Editing a minibinder against a DUF4288 protein

The target is a DUF4288 domain-containing protein from Gammaproteobacteria.

Target sequence: MLGLVKGNDQTIGFVYYCLLCGVINMDEVNRWAEKVIGENEVSDLPDYIFDLIDFKGEVTELRRLIGLFPSWECTKAQDRAVCGIAVKRGEKLSQDDVSFNEEQALEALKKHPEIEKLFRETFPFIDL

Starting binder sequence: SLEDAVEVLAHLIKRGKSKRPAKALVREAAKKYGPDELQELFERVYESVKKHINEKKVIKLFEEMIEFLIKILKRQ

Computed backbone of the complex, before any changes:
């Protein structure tokens, strides 16, 4: 199950979530799309994947290209773990955005190895 | 566009699990839009979500998001 379409959208949901929250950038979405195309039969992929390889618009415009509201369900602890990934990638956390600091985000990531595993599986080209 | 931002923000609020994606979108909107457009964004999102979730929760969330917006606009 690729997780790229309505009814089964957890993969595109995770990618969109990471992009929206600044964990990855648009170039990394483009690279992810290239990975997906390289790993799968063309007939198994929704059309929007091919448009993503060179998409340079805004994250809000990306939703229209995808043609669905991609969603990835997570707990508050898992969300904090995703922030831990951003911290590992060198980002600072703004206290306007979150109530926790970088150390707490990294600790959450340690407690939620399923989040790091998902990120590494989704973006194997990113050295985390 | 502002319409795209309305759709995404309304969706993030209706899903309600974490405020962080909604805050990230508001931060991006604050970089792109002026005060009148930001007011329209919040008004249209409020109208979209008030029919789908508890009114007290909607009001509280919007108060928090407006305070957040004001705070980030002051830093720009």
């Amino acid at each position: 199950m690729l997780g790229l379409v309505k009814g089964n959208d957890q993969t595109i949901g995770f990618v969109y979530y990471c992009l929206l929250c600044g964990v990855i950038n648009m170039d990394e979405v483009n690279r992810w799309a290239e990975k997906v195309i390289g790993e799968n039969e063309v007939s198994d992929l929704p059309d929007y994947i091919f448009d993503l390889i060179d998409f340079k618009g805004e994250v809000t415009e990306l939703r229209r290209l995808i043609g669905l509201f991609p969603s990835w369900e997570c707990t508050k602890a898992q969300d904090r773990a995703v922030c831990g990934i951003a911290v590992k990638r060198g980002e600072k956390l703004s206290q306007d955005d979150v109530s926790f600091n970088e150390e707490q985000a990294l600790e959450a990531l340690k407690k939620h190895p399923e989040i790091e595993k998902l990120f590494r599986e989704t973006f194997p080209f990113i050295d985390l | 566009s502002l319409e795209d931002a309305v759709e995404v923000l309304a969706h993030l609020i209706k899903r309600g699990k974490s405020k962080r994606p909604a805050k990230a979108l508001v931060r991006e909107a604050a970089k792109k839009y002026g005060p009148d457009e930001l007011q329209e964004l919040f008004e249209r999102v409020y109208e979209s979500v008030k029919k789908h979730i508890n009114e007290k929760k909607v009001i509280k969330l919007f108060e928090e998001m407006i305070e957040f917006l004001i705070k980030i606009l002051k830093r720009q």

Every structure and binding outcome here is a computed prediction, not an experimental measurement.

1. Problem: Good or bad for predicted binding: K to R at position 17 and R to K at position 20 of the starting binder, our first reference? Solution: Bad. In the binder's loop, R17 gains a hydrogen bond to the backbone of target C74. In helix 2, R20 lies against target C21, D79, C83 and V98 and forms a salt bridge with D79, whereas K20 keeps only C21 and C83. That loss may outweigh the new bond. The reference stays.

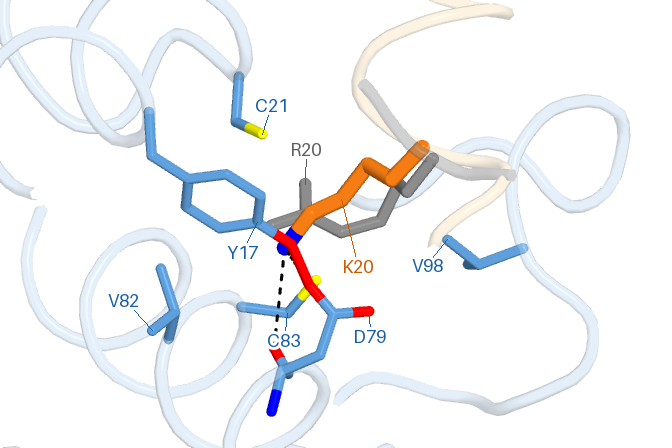
R to K at position 20 near target C21, D79, C83 and V98, with the old side chain gray, the new one orange and target residues blue. In every panel, a dashed line is a polar contact in that particular model; the text follows the consensus of the predictions, so the two can differ.

2. Problem: Do D to N at position 4 and A to D at position 24 weaken the binder's predicted hold? Solution: Yes, greatly, and no reliable bound structure emerges. D4, in helix 1, forms a salt bridge with target R64 that neutral asparagine cannot make. A24, in helix 2, grazes target L20 and C21, an oily spot for a new charge. Either edit could be responsible, and both are dropped.

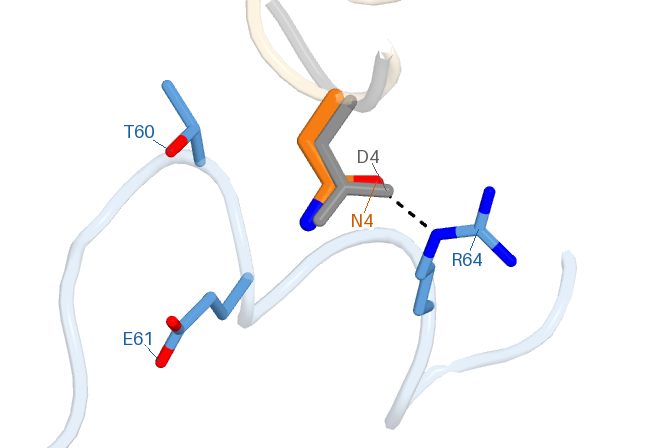
D to N at position 4, with target T60, E61 and R64.

3. Problem: Do L to F at position 25 and R to E at position 27 leave predicted binding increased, decreased or unchanged? Solution: Sharply decreased, with no dependable placement of the binder. In the reference's helix 2, L25 rests against target L20 and T60, and R27 pairs with target D97. A ring may crowd the first site, and glutamate may be repelled at the second. Neither edit is kept.

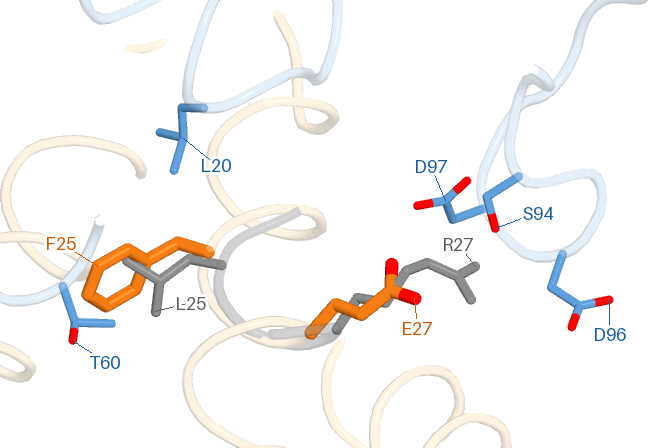
L to F at position 25 and R to E at position 27, with target L20, T60 and D97.

4. Problem: What's the predicted outcome of R to K at position 20 alone? Solution: A reduction, and the binder's position becomes uncertain. This isolates one edit from the first candidate. Lysine keeps the charge, so arginine probably offers something more: a broad, flat tip that can reach target D79 while the side chain lies against C21, C83 and V98. R20 stays.

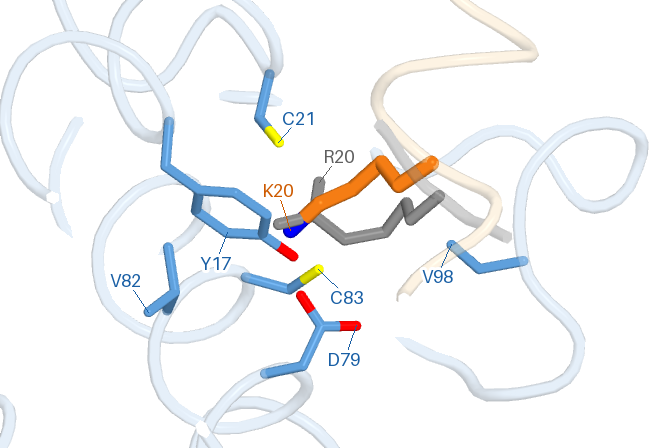
R to K at position 20, with target Y17, C21, D79, V82, C83 and V98.

5. Problem: Is the candidate with S to L at position 18 and Q to L at position 39 predicted to bind less well than the reference? Solution: No, it binds better. The binder's loop trades S18's hydrogen bond to target D79 for leucine contact with Y17 and D79. Position 39, in helix 3, has no lasting target contact either way. Binder K17 also gains a salt bridge to target E73, while binder L12 loses touch with target L20. Extra nonpolar contact may help, though neither edit is tested alone. This becomes the reference.

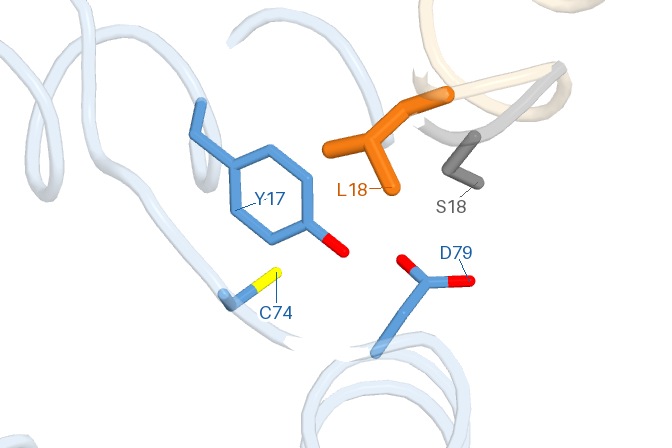
S to L at position 18, with target Y17, C74 and D79.

6. Problem: Consider E to N at position 28 and A to L at position 29. Do they raise, lower or preserve predicted binding? Solution: They raise it. Neither helix 2 position holds the target beforehand, and afterward N28 only brushes target L20. Binder L12 regains target L20, but binder K17 and K32 lose their salt bridges and K23 loses a hydrogen bond. The helix may settle differently, though the contacts give no clear explanation. Both edits join the reference.

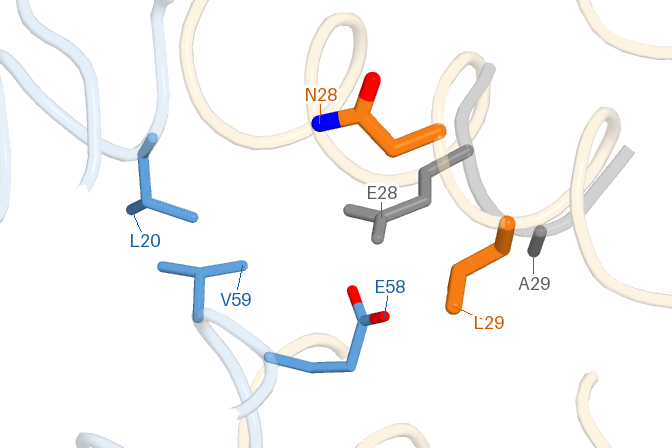
E to N at position 28 and A to L at position 29, with target L20, E58 and V59.

7. Problem: Good or bad for predicted binding: F to R at position 68? Solution: Bad. F68, in helix 4, lies against D96 and D97 in a target loop. Arginine keeps those contacts and adds a salt bridge to D97 and a hydrogen bond to D96's backbone, but binder K23 loses its bond to D97's backbone. The ring may support this corner better than another positive charge does. F68 stays.

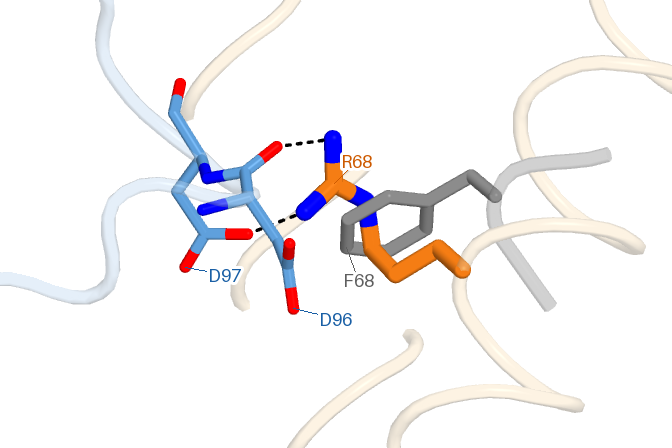
F to R at position 68, with target D96 and D97.

8. Problem: May I ask whether E to V at position 7 and P to Y at position 21 loosen the predicted hold? Solution: They do, severely, leaving no trustworthy complex. E7, in helix 1, pairs with target R63 and touches F69, and valine cannot supply that charge. P21, in helix 2, nestles against target Y17 and C21, where tyrosine may be too large. The effects cannot be separated, and both edits are discarded.

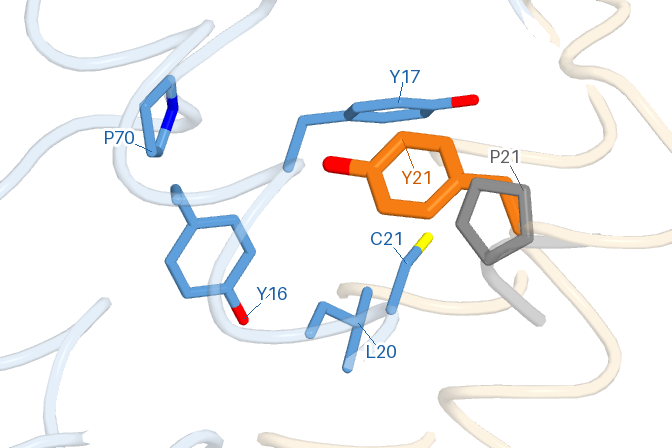
P to Y at position 21, with target Y16, Y17, L20, C21 and P70.

9. Problem: How would you classify predicted binding after A to M at position 5: increased, decreased or unchanged? Solution: Greatly decreased. Either side chain at this helix 1 position only skims target T60. Among other shifts, binder V8 loses target R63 and binder R27 loses a hydrogen bond to target S94. Methionine's bulk may disturb how the helices sit, although the contact changes seem small for such a drop. A5 stays.

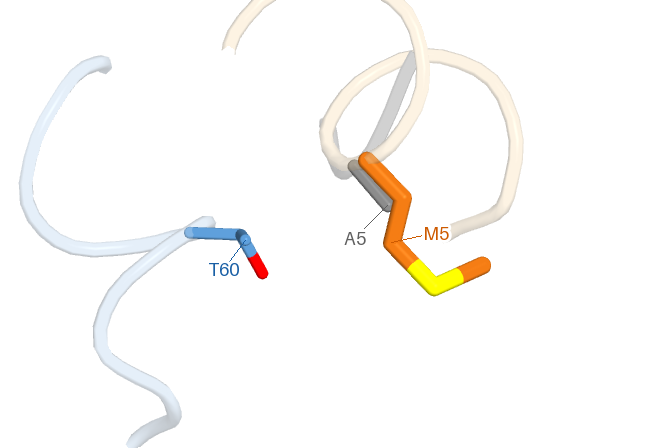
A to M at position 5, with target T60.

10. Problem: What's the predicted outcome of E to Y at position 7 and F to K at position 68? Solution: A large reduction, with no convincing bound arrangement. Tyrosine cannot replace E7's salt bridge to target R63, and lysine removes the ring beside target D96 and D97. Both losses echo earlier candidates, but either could dominate here. The reference is unchanged.

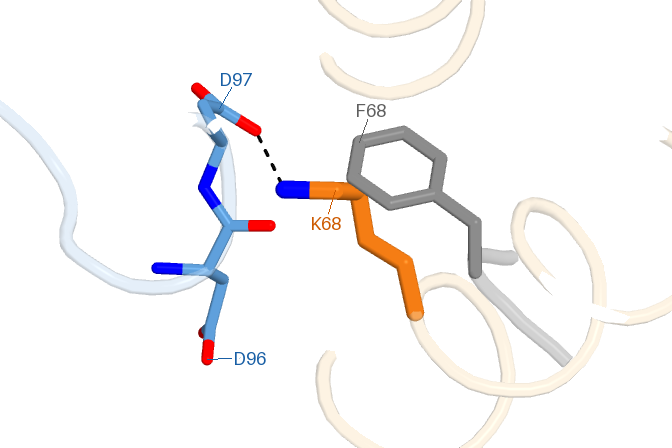
F to K at position 68, with target D96 and D97.

11. Problem: With R to H at position 20 and R to K at position 75, is the binder expected to bind less well? Solution: Yes, less well. H20 still touches target C21, D79 and V98, but it loses C83, and the salt bridge to D79 becomes a hydrogen bond. In helix 4, K75 keeps the salt bridge to target D96 without arginine's snug contact. Each replacement seems to do only part of the job, and neither is retained.

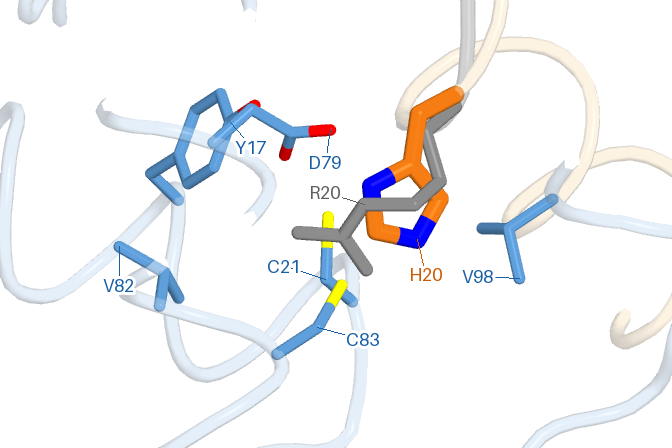
R to H at position 20, with target C21, D79, C83 and V98.

12. Problem: Consider H to M at position 11 and R to N at position 75. Is predicted binding raised, lowered or preserved? Solution: Lowered. In helix 1, M11 meets target F69 as histidine does. Short, neutral N75 hardly reaches target D96 and forfeits the salt bridge. That is the more visible loss, though methionine may also contribute. The reference stands.

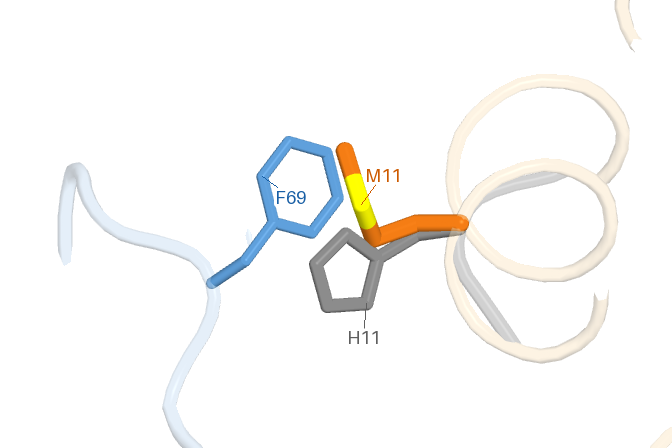
H to M at position 11, with target F69.

13. Problem: Good or bad for predicted binding: L to M at position 12 and L to V at position 38? Solution: Very bad, and the binder finds no well-defined position. L12, in helix 1, makes a nonpolar contact with target L20 that more flexible methionine may fill poorly. L38 has no regular target contact, but valine favors helices less and could unsettle helix 3. The cause is unresolved, and both leucines stay.

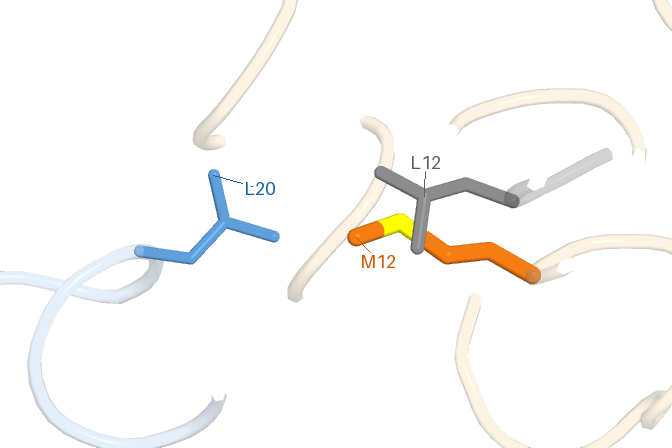
L to M at position 12, with target L20.

14. Problem: Does H to N at position 11 reduce how well the binder is predicted to hold on? Solution: Yes, by a lot. N11 still touches target F69, and binder R15 and L18 even gain contacts, so the contacts alone do not explain the drop. A small polar amide may simply cover an aromatic face less well than histidine's ring. H11 stays.

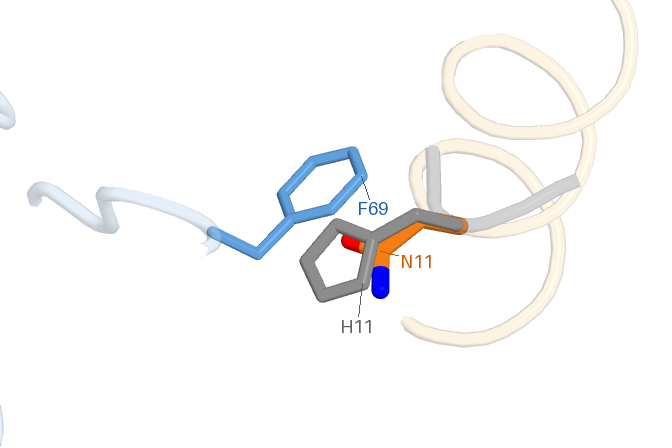
H to N at position 11, with target F69.

15. Problem: Classify predicted binding after K to E at position 32 as increased, decreased or unchanged. Solution: Increased. By now K32, in helix 2, makes only glancing contact with target E58, so there is no salt bridge to lose. E32 puts a like charge near E58, which would normally be unfavorable, while a similar pairing between binder D4 and target E61 disappears. The contacts do not clearly account for the gain. This becomes the reference.

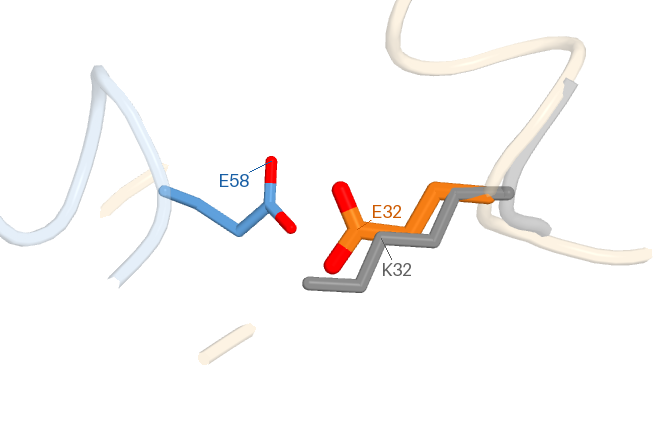
K to E at position 32, with target E58.

16. Problem: What's the expected binding outcome of K to A at position 17? Solution: A large reduction. Neither side chain in this binder loop makes a consistent target contact, so the interface offers no direct explanation. Lysine does reach target E73 in some earlier candidates, and a fleeting attraction or an effect on loop shape may matter. K17 stays.

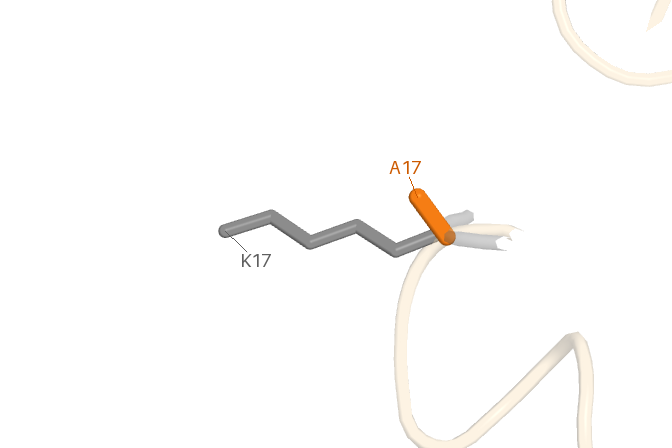
K to A at position 17, with no target residue close enough to draw.

17. Problem: Is the candidate with D to E at position 36 and E to D at position 43 predicted to bind less well than the reference? Solution: Yes, less well. Both helix 3 edits preserve charge, and neither position engages the target before or after. Binder K17 and R20 gain polar contacts, while R27 loses its bond to target S94. Any effect is presumably indirect, and both edits are dropped.

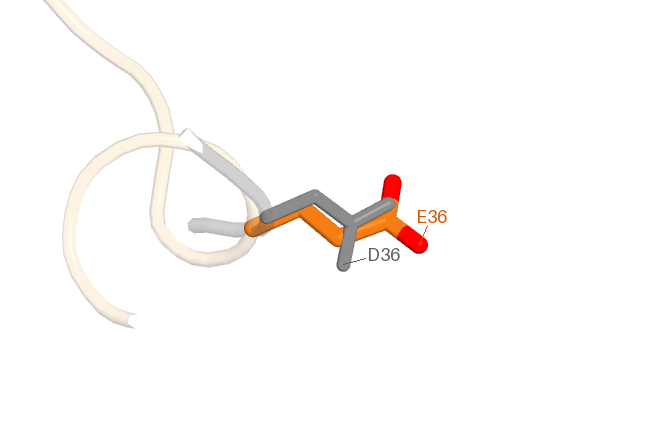
D to E at position 36, with no target residue near enough to show.

The best design is candidate 15, predicted to bind far better than the start. It carries S to L at position 18, E to N at 28, A to L at 29, K to E at 32 and Q to L at 39.

Final binder sequence: SLEDAVEVLAHLIKRGKLKRPAKALVRNLAKEYGPDELLELFERVYESVKKHINEKKVIKLFEEMIEFLIKILKRQ

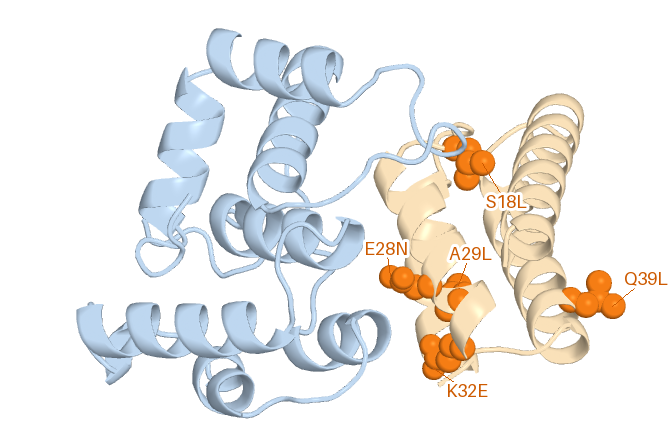
The final complex, with the target pale blue, the binder pale orange and the changed side chains as orange spheres.

So what does this target want? The predictions favor arginine at binder position 20, pairing with target D79 and lying against C21, C83 and V98. They also favor a ring at 11 beside target F69, phenylalanine at 68 beside D96 and D97, a small residue at 5 and lysine at 17.

Other preferences rest on paired edits or contacts alone, so they are less certain. Acids at binder positions 4 and 7 match target R64 and R63, and arginines at 27 and 75 match D97 and D96, with K23 bonding to D97's backbone. Nonpolar L12, P21 and L25 cover target L20, while V8 meets T60 and R63.

The predictions discourage removing those charge pairs, adding bulk at tight contacts, or assuming that a similar side chain or an extra salt bridge is safe. The predicted gains come from edits outside the main contacts, so they favor keeping this core intact and exploring around its edges.